# Reading the interface of a minibinder for a NucA/NucB nuclease domain

Our starting design is an 85-residue minibinder set against a Streptomyces NucA/NucB deoxyribonuclease domain-containing protein.

Starting design: MVRATIREEDGRVRVTLTNPEIASATYDDDEEIARVDAVRGTDPRAFEIEGPARRMRLVEATEDAVVFEAEVDDPEVREVEPSLA

Target: MRLPGFAPTFSLSHTDPKVNESATHIADAQRAITGHPGASTPLHRITDERTISKHRSAMCGRSHAPSGKDCDEYPFAATKEGGNPRRGSIRVISAGDNRTADALLGSCYKSQRVLNSDAYYVHIK

Predicted complex (target, then binder):
């Protein structure tokens, strides 16, 4: 159960070699995008897979990443703020890094009970 | 050195980056600027695509190239100071 008025924070470290590309991309995107999504303003999780897929297609298209690389987007596709053609960030990063960061995000959703439409923040340390 | 080819046609700007180690694109409609950054080693390059835009996306990523495309009316494209380096 989440306390009223508290929004959880998903954290990544830019010095952790397992996720440093993801963390660096997020930090750069938070700095560059007006409103600093996830840092100054919260993100809102979405769970509808059709919508998430549409967000990914809007930013990363259906393009084929080379072996060992993924198209990373911020704000995340699994957020209301993601897939926005008016503001966002795309970076090609190593697939292992991206997939590790995705797994940590999923674990955060579970452990902190971030449900559909719930707000949360993203902090890069 | 990252090689960049920029093509402008019919409200689209396509930026092809050859052999980047980092390739990134950002867009912020409030500024009407899409930005493409690329780095290989210590050699950064950056480009701005100015104009009212409808979309920025990754079109292609291969071992040799990354292609970003912006849908921008009457674009103005220039190479600018890199910010990733």
């Amino acid at each position: 159960m989440r306390l009223p008025g508290f929004a959880p924070t998903f954290s990544l470290s830019h010095t952790d070699p397992k996720v440093n590309e993801s963390a660096t991309h997020i930090a750069d995107a938070q700095r560059a995008i007006t409103g600093h999504p996830g840092a100054s303003t919260p993100l809102h999780r979405i769970t509808d897979e059709r919508t998430i897929s549409k967000h990914r297609s809007a930013m990363c298209g259906r393009s084929h990443a080379p072996s060992g690389k993924d198209c990373d987007e911020y704000p995340f596709a699994a957020t209301k703020e993601g897939g926005n053609p008016r503001r966002g960030s795309i970076r090609v990063i190593s697939a292992g890094d991206n997939r590790t960061a995705d797994a940590l995000l999923g674990s955060c959703y579970k452990s902190q009970r971030v449900l559909n439409s719930d707000a949360y923040y993203v902090h890069i340390k | 050195m990252v090689r960049a080819t920029i093509r402008e046609e019919d409200g689209r700007v396509r930026v092809t980056l050859t052999n980047p180690e980092i390739a990134s694109a950002t867009y912020d409609d409030d500024e009407e600027i899409a930005r493409v950054d690329a780095v290989r080693g210590t050699d950064p390059r950056a480009f701005e695509i100015e104009g009212p835009a409808r979309r920025m996306r990754l079109v292609e990523a291969t071992e040799d190239a990354v292609v970003f495309e912006a849908e921008v009316d009457d674009p103005e494209v220039r190479e600018v100071e890199p910010s990733l380096a």

Every structure and outcome here is computed, not measured.

The binder's third strand, from Ala23 to Tyr27, pairs its backbone with target Val92, Ile90 and Gly88. Just beyond, binder Asp28, Asp29 and Asp30 form salt bridges with target Arg86 or Arg87. The sixth and seventh strands bring Leu58, Val66 and Phe68 to a hydrophobic patch around target Cys71, Ile90 and Val92.

Replacements are always in the binder, and each design is compared with its parent, the best design so far.

## The hydrophobic patch

Leu58 rests against target Cys71 and Val92 and shares a backbone hydrogen bond with target Met59. Does the L58E design hold the target more tightly?

Prediction: Seemingly not; its grip loosens greatly. No reliable bound arrangement emerges, probably because burying a charge among nonpolar groups is costly.

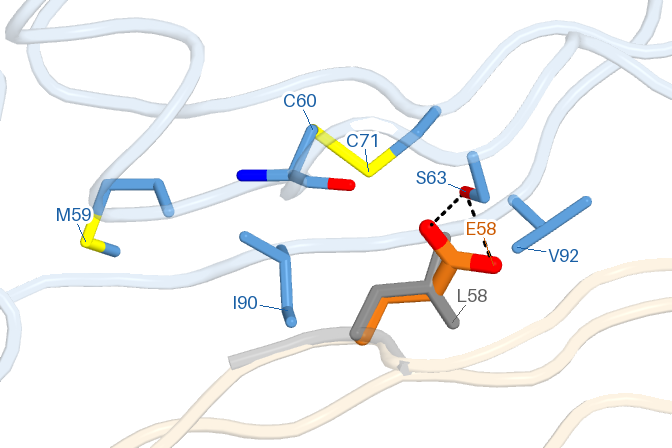
L58E near target Met59, Cys71 and Val92, with the old side chain gray, the new orange and the target blue. Here and below, any dashes link polar atoms that lie close in one sampled model; only those that persist from model to model count as bonds in the text.

Is binding lost with L58F, which puts a ring at that same spot?

Prediction: Yes, binding declines. Phe58 keeps leucine's contacts and adds target Cys60 and Ser63, but binder Arg57 leaves target Met59. The extra bulk may disturb neighboring packing.

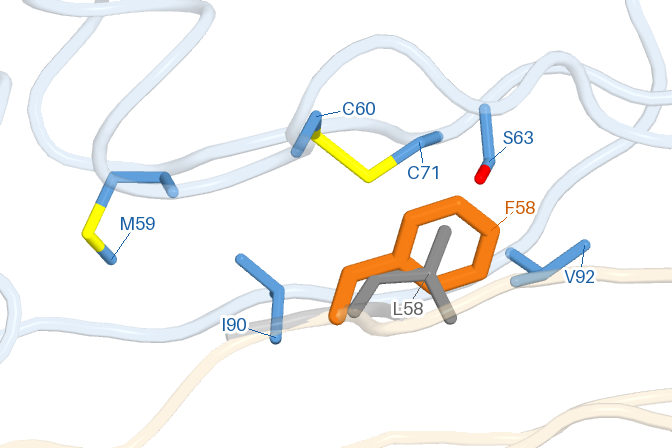
L58F among target Cys60, Ser63, Cys71 and Val92.

## The paired strand and its neighbors

Thr26 lies against target Ser89, Met56 grazes the hydrophobic patch, and Thr62 skims target His64 and Pro66. Could T26L, M56I and T62D cost the binder some grip?

Prediction: Yes, the grip loosens sharply. The binder finds no convincing placement, so contacts cannot tell us which replacement is responsible.

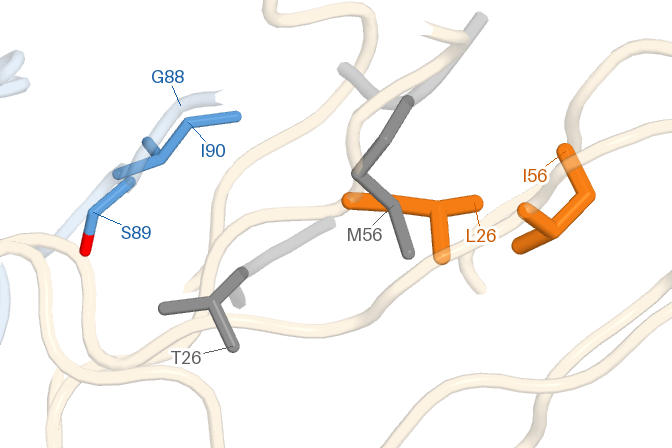
M56I and T26L, overlaid on the parent's pose, by target Gly88, Ser89 and Ile90.

Tyr27 presses on target Pro85 and Arg86, Arg54 brushes that proline, and Arg57 meets target Met59. Do Y27K, R54E and R57K improve or worsen binding?

Prediction: They worsen it considerably. Lys27 gives up the proline, Lys57 moves onto it, and Glu54's backbone bonds to target Arg86. The binder shifts, losing Leu58's backbone bond and Asp28's salt bridge, which may explain the decline.

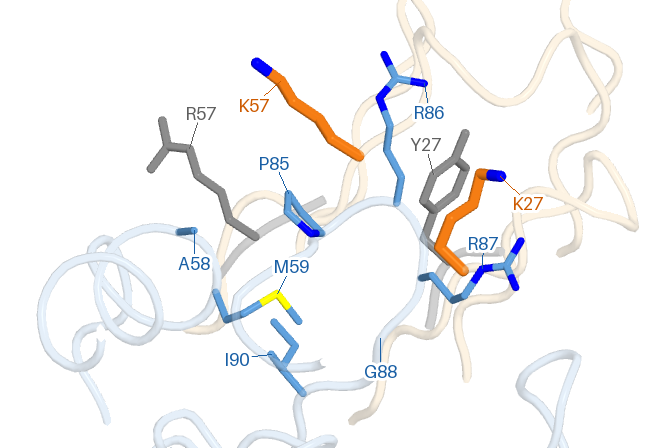
Y27K and R57K with target Met59, Pro85 and Arg86.

Val66 covers target Val92, and Phe68 covers target Ile90, which Met56 just reaches. Is a design with M56I, V66A and F68P worth synthesizing for tighter binding?

Prediction: No, it probably binds far worse. No dependable complex appears. Alanine offers less nonpolar surface and proline disrupts strand hydrogen bonding, so either could contribute, as could Ile56.

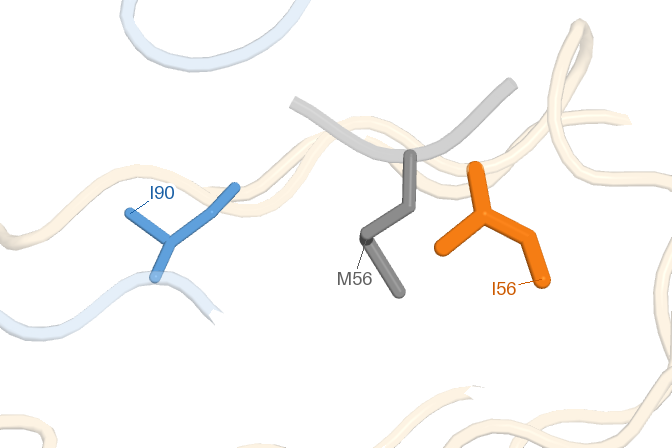
M56I, overlaid on the parent's pose, beside target Ile90.

Ser24 hydrogen-bonds to target Ile90 and Arg91, Asp29 pairs with target Arg86, and Glu60 grazes target Ser63. Do S24Q, D29Q and E60L give a firmer hold?

Prediction: Seemingly not; the hold is much weaker. The binder's position becomes uncertain. Plausibly, glutamine is too long to reproduce serine's bonds and lacks the charge to replace aspartate.

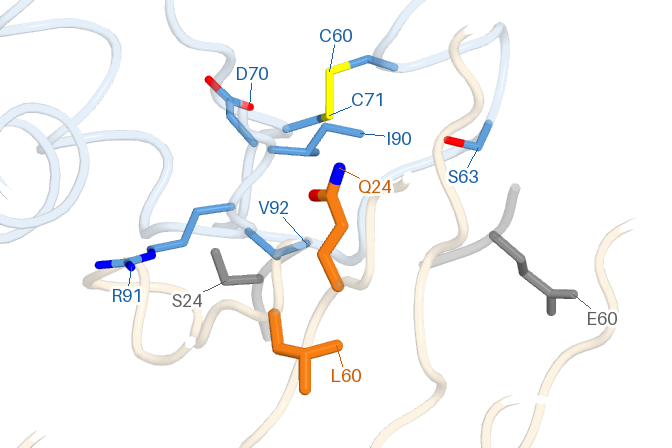
S24Q and E60L, overlaid on the parent's pose, near target Ser63, Ile90 and Arg91.

## The loops and the rim

Pro20 and Ile33 have no lasting contact with the target, and Glu31 only brushes target Thr34. Is binding lost with P20I, E31T and I33V?

Prediction: No, it is gained. The new side chains touch no more than the old, but Asp29 now also pairs with target Arg87, and Asp30 settles against target Thr34. The benefit seems indirect, perhaps through the acidic loop's shape. All three replacements carry forward.

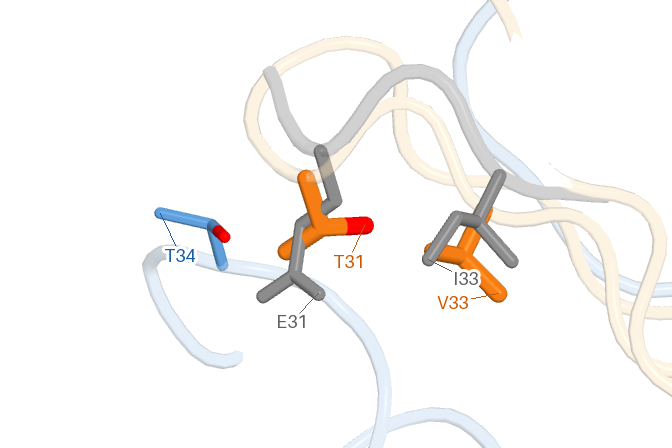
E31T and I33V with target Thr34.

In this parent, Thr31 skims target Thr34, Glu63 leans on target Pro66, and Phe68 still covers target Ile90. Could T31E, E63R and F68H weaken the grip?

Prediction: Yes, it loosens severely. No trustworthy bound structure results. A more polar histidine may suit the hydrophobic patch poorly, though the charge changes could also matter.

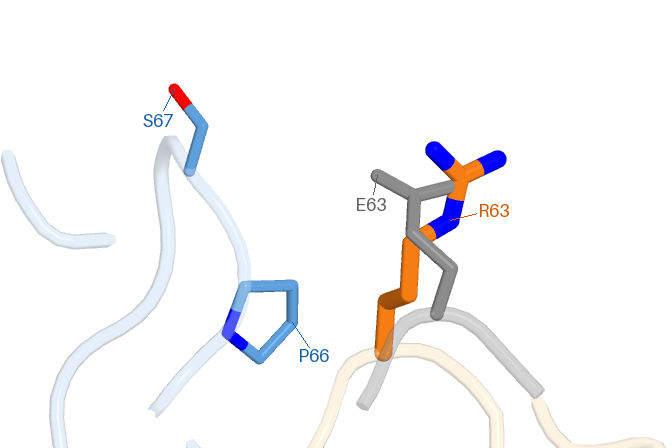
E63R, overlaid on the parent's pose, by target Pro66 and Ser67.

Asp30 touches target Thr34 and pairs with target Arg87. Arg54 lightly meets target Pro85 and Arg86, as Val59 does target Ser63. Do D30W, R54D and V59Q help or hurt binding?

Prediction: They hurt it badly. Trp30 trades the salt bridge for packing, Asp54 pairs with target Arg86, and Gln59 grazes target Arg62, while binder Ile22 leaves target Arg91. These mixed changes do not clearly explain so large a drop.

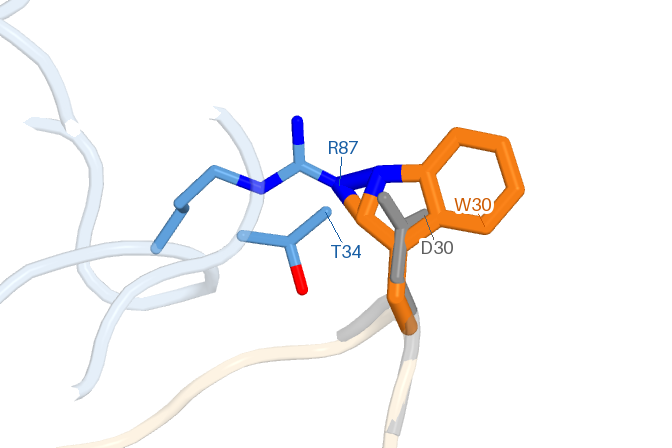
D30W beside target Thr34 and Arg87.

Thr26 hydrogen-bonds to target Ser89, while Val59 and Ala61 skirt the target loop from Ser63 to Pro66. Is a design with T26S, V59L and A61V worth making?

Prediction: No, it probably binds much worse. Val61 gains packing against target Ala65, Pro66 and Val92, and Leu59 stays peripheral. However, Ser26 lacks the hydrogen bond and Asp29 loses its salt bridge to target Arg86, losses that may outweigh the gain.

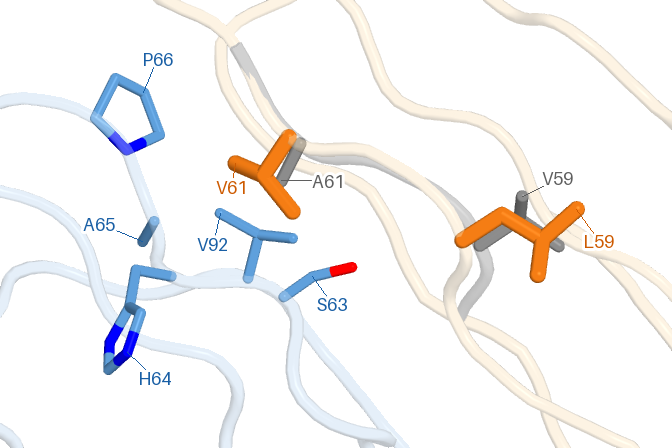
A61V and V59L near target Ser63, Ala65, Pro66 and Val92.

Leu84, near the binder's end, makes no consistent target contact. Does the L84I design hold on more tightly?

Prediction: Seemingly yes. Ile84 just reaches the target's Asp28 and Arg91. Meanwhile, Tyr27 gains packing against target Met59 and Arg87 and a hydrogen bond to the backbone of target Asn84. Better seating of this tyrosine is the likely benefit, and L84I joins the parent.

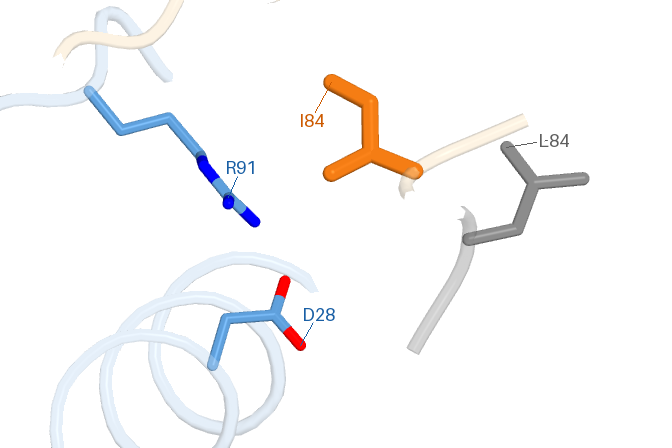
L84I with target Asp28 and Arg91.

## Around Tyr27 and the acidic loop

Arg57 lies against target Met59. Is binding lost with R57V?

Prediction: Yes, binding declines steeply. Val57 still touches the methionine, but Tyr27 loses both that residue and its bond to target Asn84, and Glu21's backbone releases target Lys69. In this parent, arginine may help support the surrounding contacts.

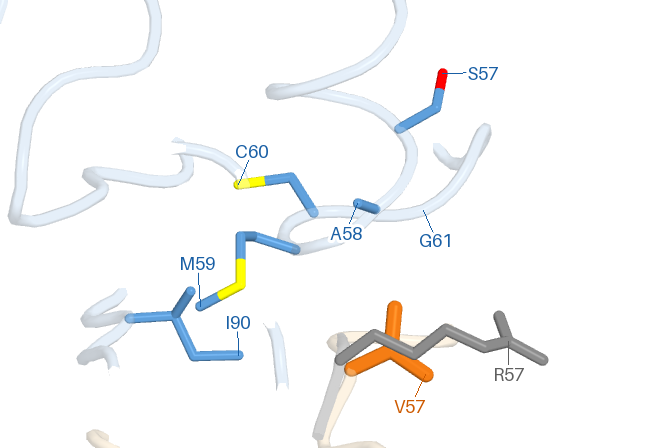
R57V near target Ala58, Met59 and Cys60.

Asp30 still sits against target Thr34 and pairs with target Arg87. Could D30E cost some grip?

Prediction: No, the grip stays about as before. Glu30 keeps the threonine contact without the salt bridge, suggesting that this bridge is dispensable while neighboring acids remain. The parent keeps aspartate.

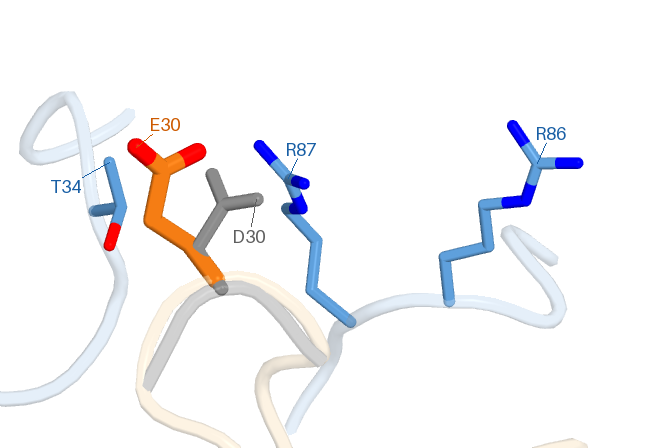
D30E with target Thr34, Arg86 and Arg87.

Take that aspartate again, along with Thr26, bonded to target Ser89, and Met56, at the hydrophobic patch's edge. Do T26H, D30S and M56W improve or worsen binding?

Prediction: They worsen it greatly. His26 meets target Ala32 and Ser89, Ser30 bonds to target Thr34, and Trp56 brushes target Pro85. Binder Ser24, Tyr27 and Arg55 lose hydrogen bonds to the target's backbone, perhaps because the larger rings disturb the fit.

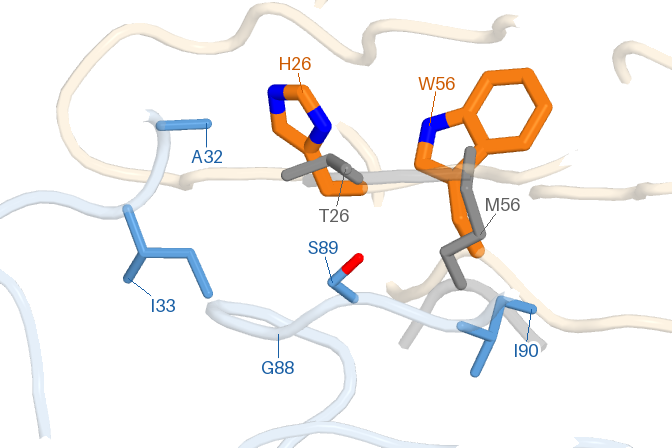
T26H and M56W near target Ala32, Ser89 and Ile90.

Ala25 pairs its backbone with target Ile90. Is A25E worth synthesizing for a tighter hold?

Prediction: No, it probably binds far worse. Glu25 keeps the pairing and adds a backbone bond to target Ser89, but Tyr27 loses its contacts with target Met59, Asn84 and Arg87. A long, charged side chain seems hard to accommodate here.

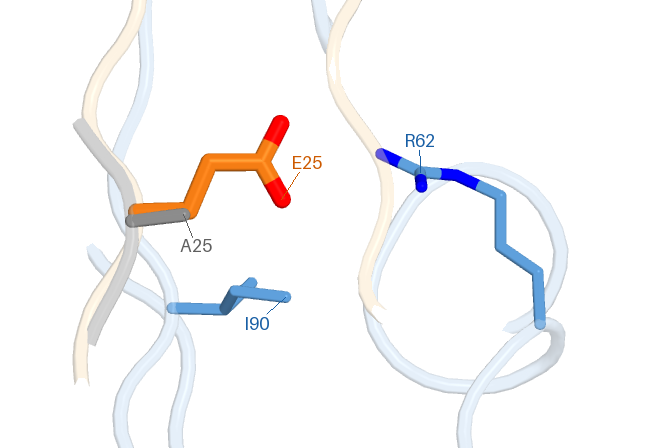
A25E with target Arg62 and Ile90.

## Along the sixth strand

Ala53, in the loop before this strand, grazes target Arg86. Does A53V tighten the hold?

Prediction: Seemingly not; the grip stays similar. Val53 only skims target Pro85 and Arg86, probably too lightly to matter. The parent is unchanged.

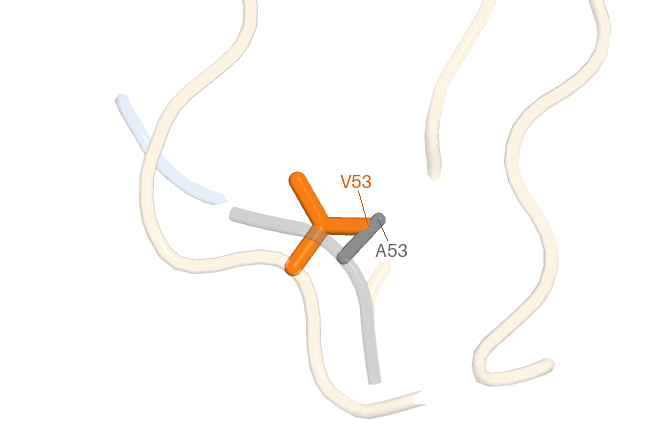
A53V, with no target residue near enough to draw.

Ala53 borders target Arg86, Arg57 rests on target Met59, and Ala61 faintly contacts target His64, Ala65 and Pro66. Is binding lost with A53V, R57V and A61L together?

Prediction: No, it is gained, and all three are kept. Leu61 nestles against target His64, Lys69, Asp70 and Val92, while both new valines make only glancing contacts. Alone, A53V looks neutral and R57V very harmful, so leucine filling space at the rim is a plausible explanation. A61L is never tried alone, however, and the replacements may depend on one another.

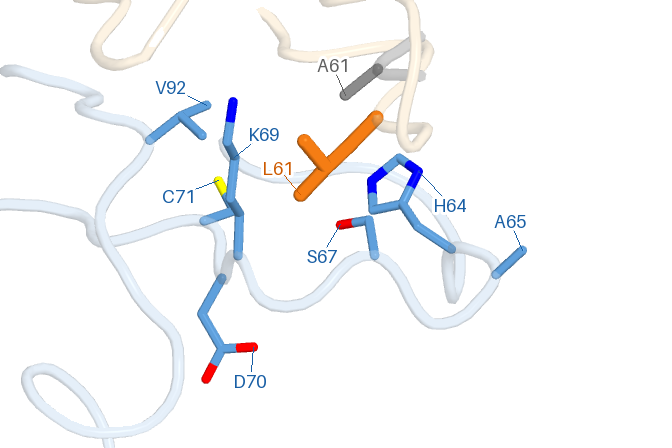
A61L among target His64, Lys69, Asp70 and Val92.

## The whole interface

This last design is the best overall. It carries P20I, E31T, I33V, A53V, R57V, A61L and L84I, has a confidently modelled interface, and is predicted to bind far better than the start.

Final design: MVRATIREEDGRVRVTLTNIEIASATYDDDTEVARVDAVRGTDPRAFEIEGPVRRMVLVELTEDAVVFEAEVDDPEVREVEPSIA

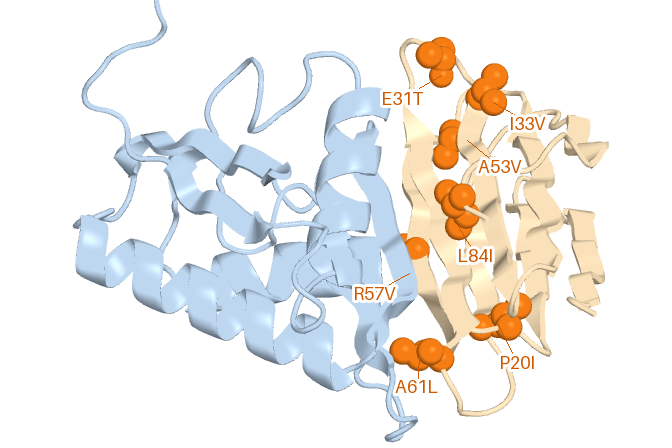
The final complex, with the target pale blue, the binder pale orange and side chains that differ from the start as orange spheres.

What does this target want? The predictions favor a binder strand paired with target Gly88 to Val92, with small residues at 24 and 25, threonine at 26, and Tyr27 supplying both a ring and a hydrogen bond. They favor acids at 28 and 29 facing target Arg86 and Arg87, while position 30 accepts either acid.

Over the hydrophobic patch, they favor leucine at 58, supported by nonpolar Met56, Val66 and Phe68, and Leu61 in the final combination. Peripheral replacements also deserve attention, since they can reshape contacts elsewhere.

The predictions argue against glutamate at 25 or 58, phenylalanine at 58, and R57V on its own. Combinations that strip nonpolar cover from the patch, or win new contacts at the expense of the paired strand's hydrogen bonds, are also expected to bind worse.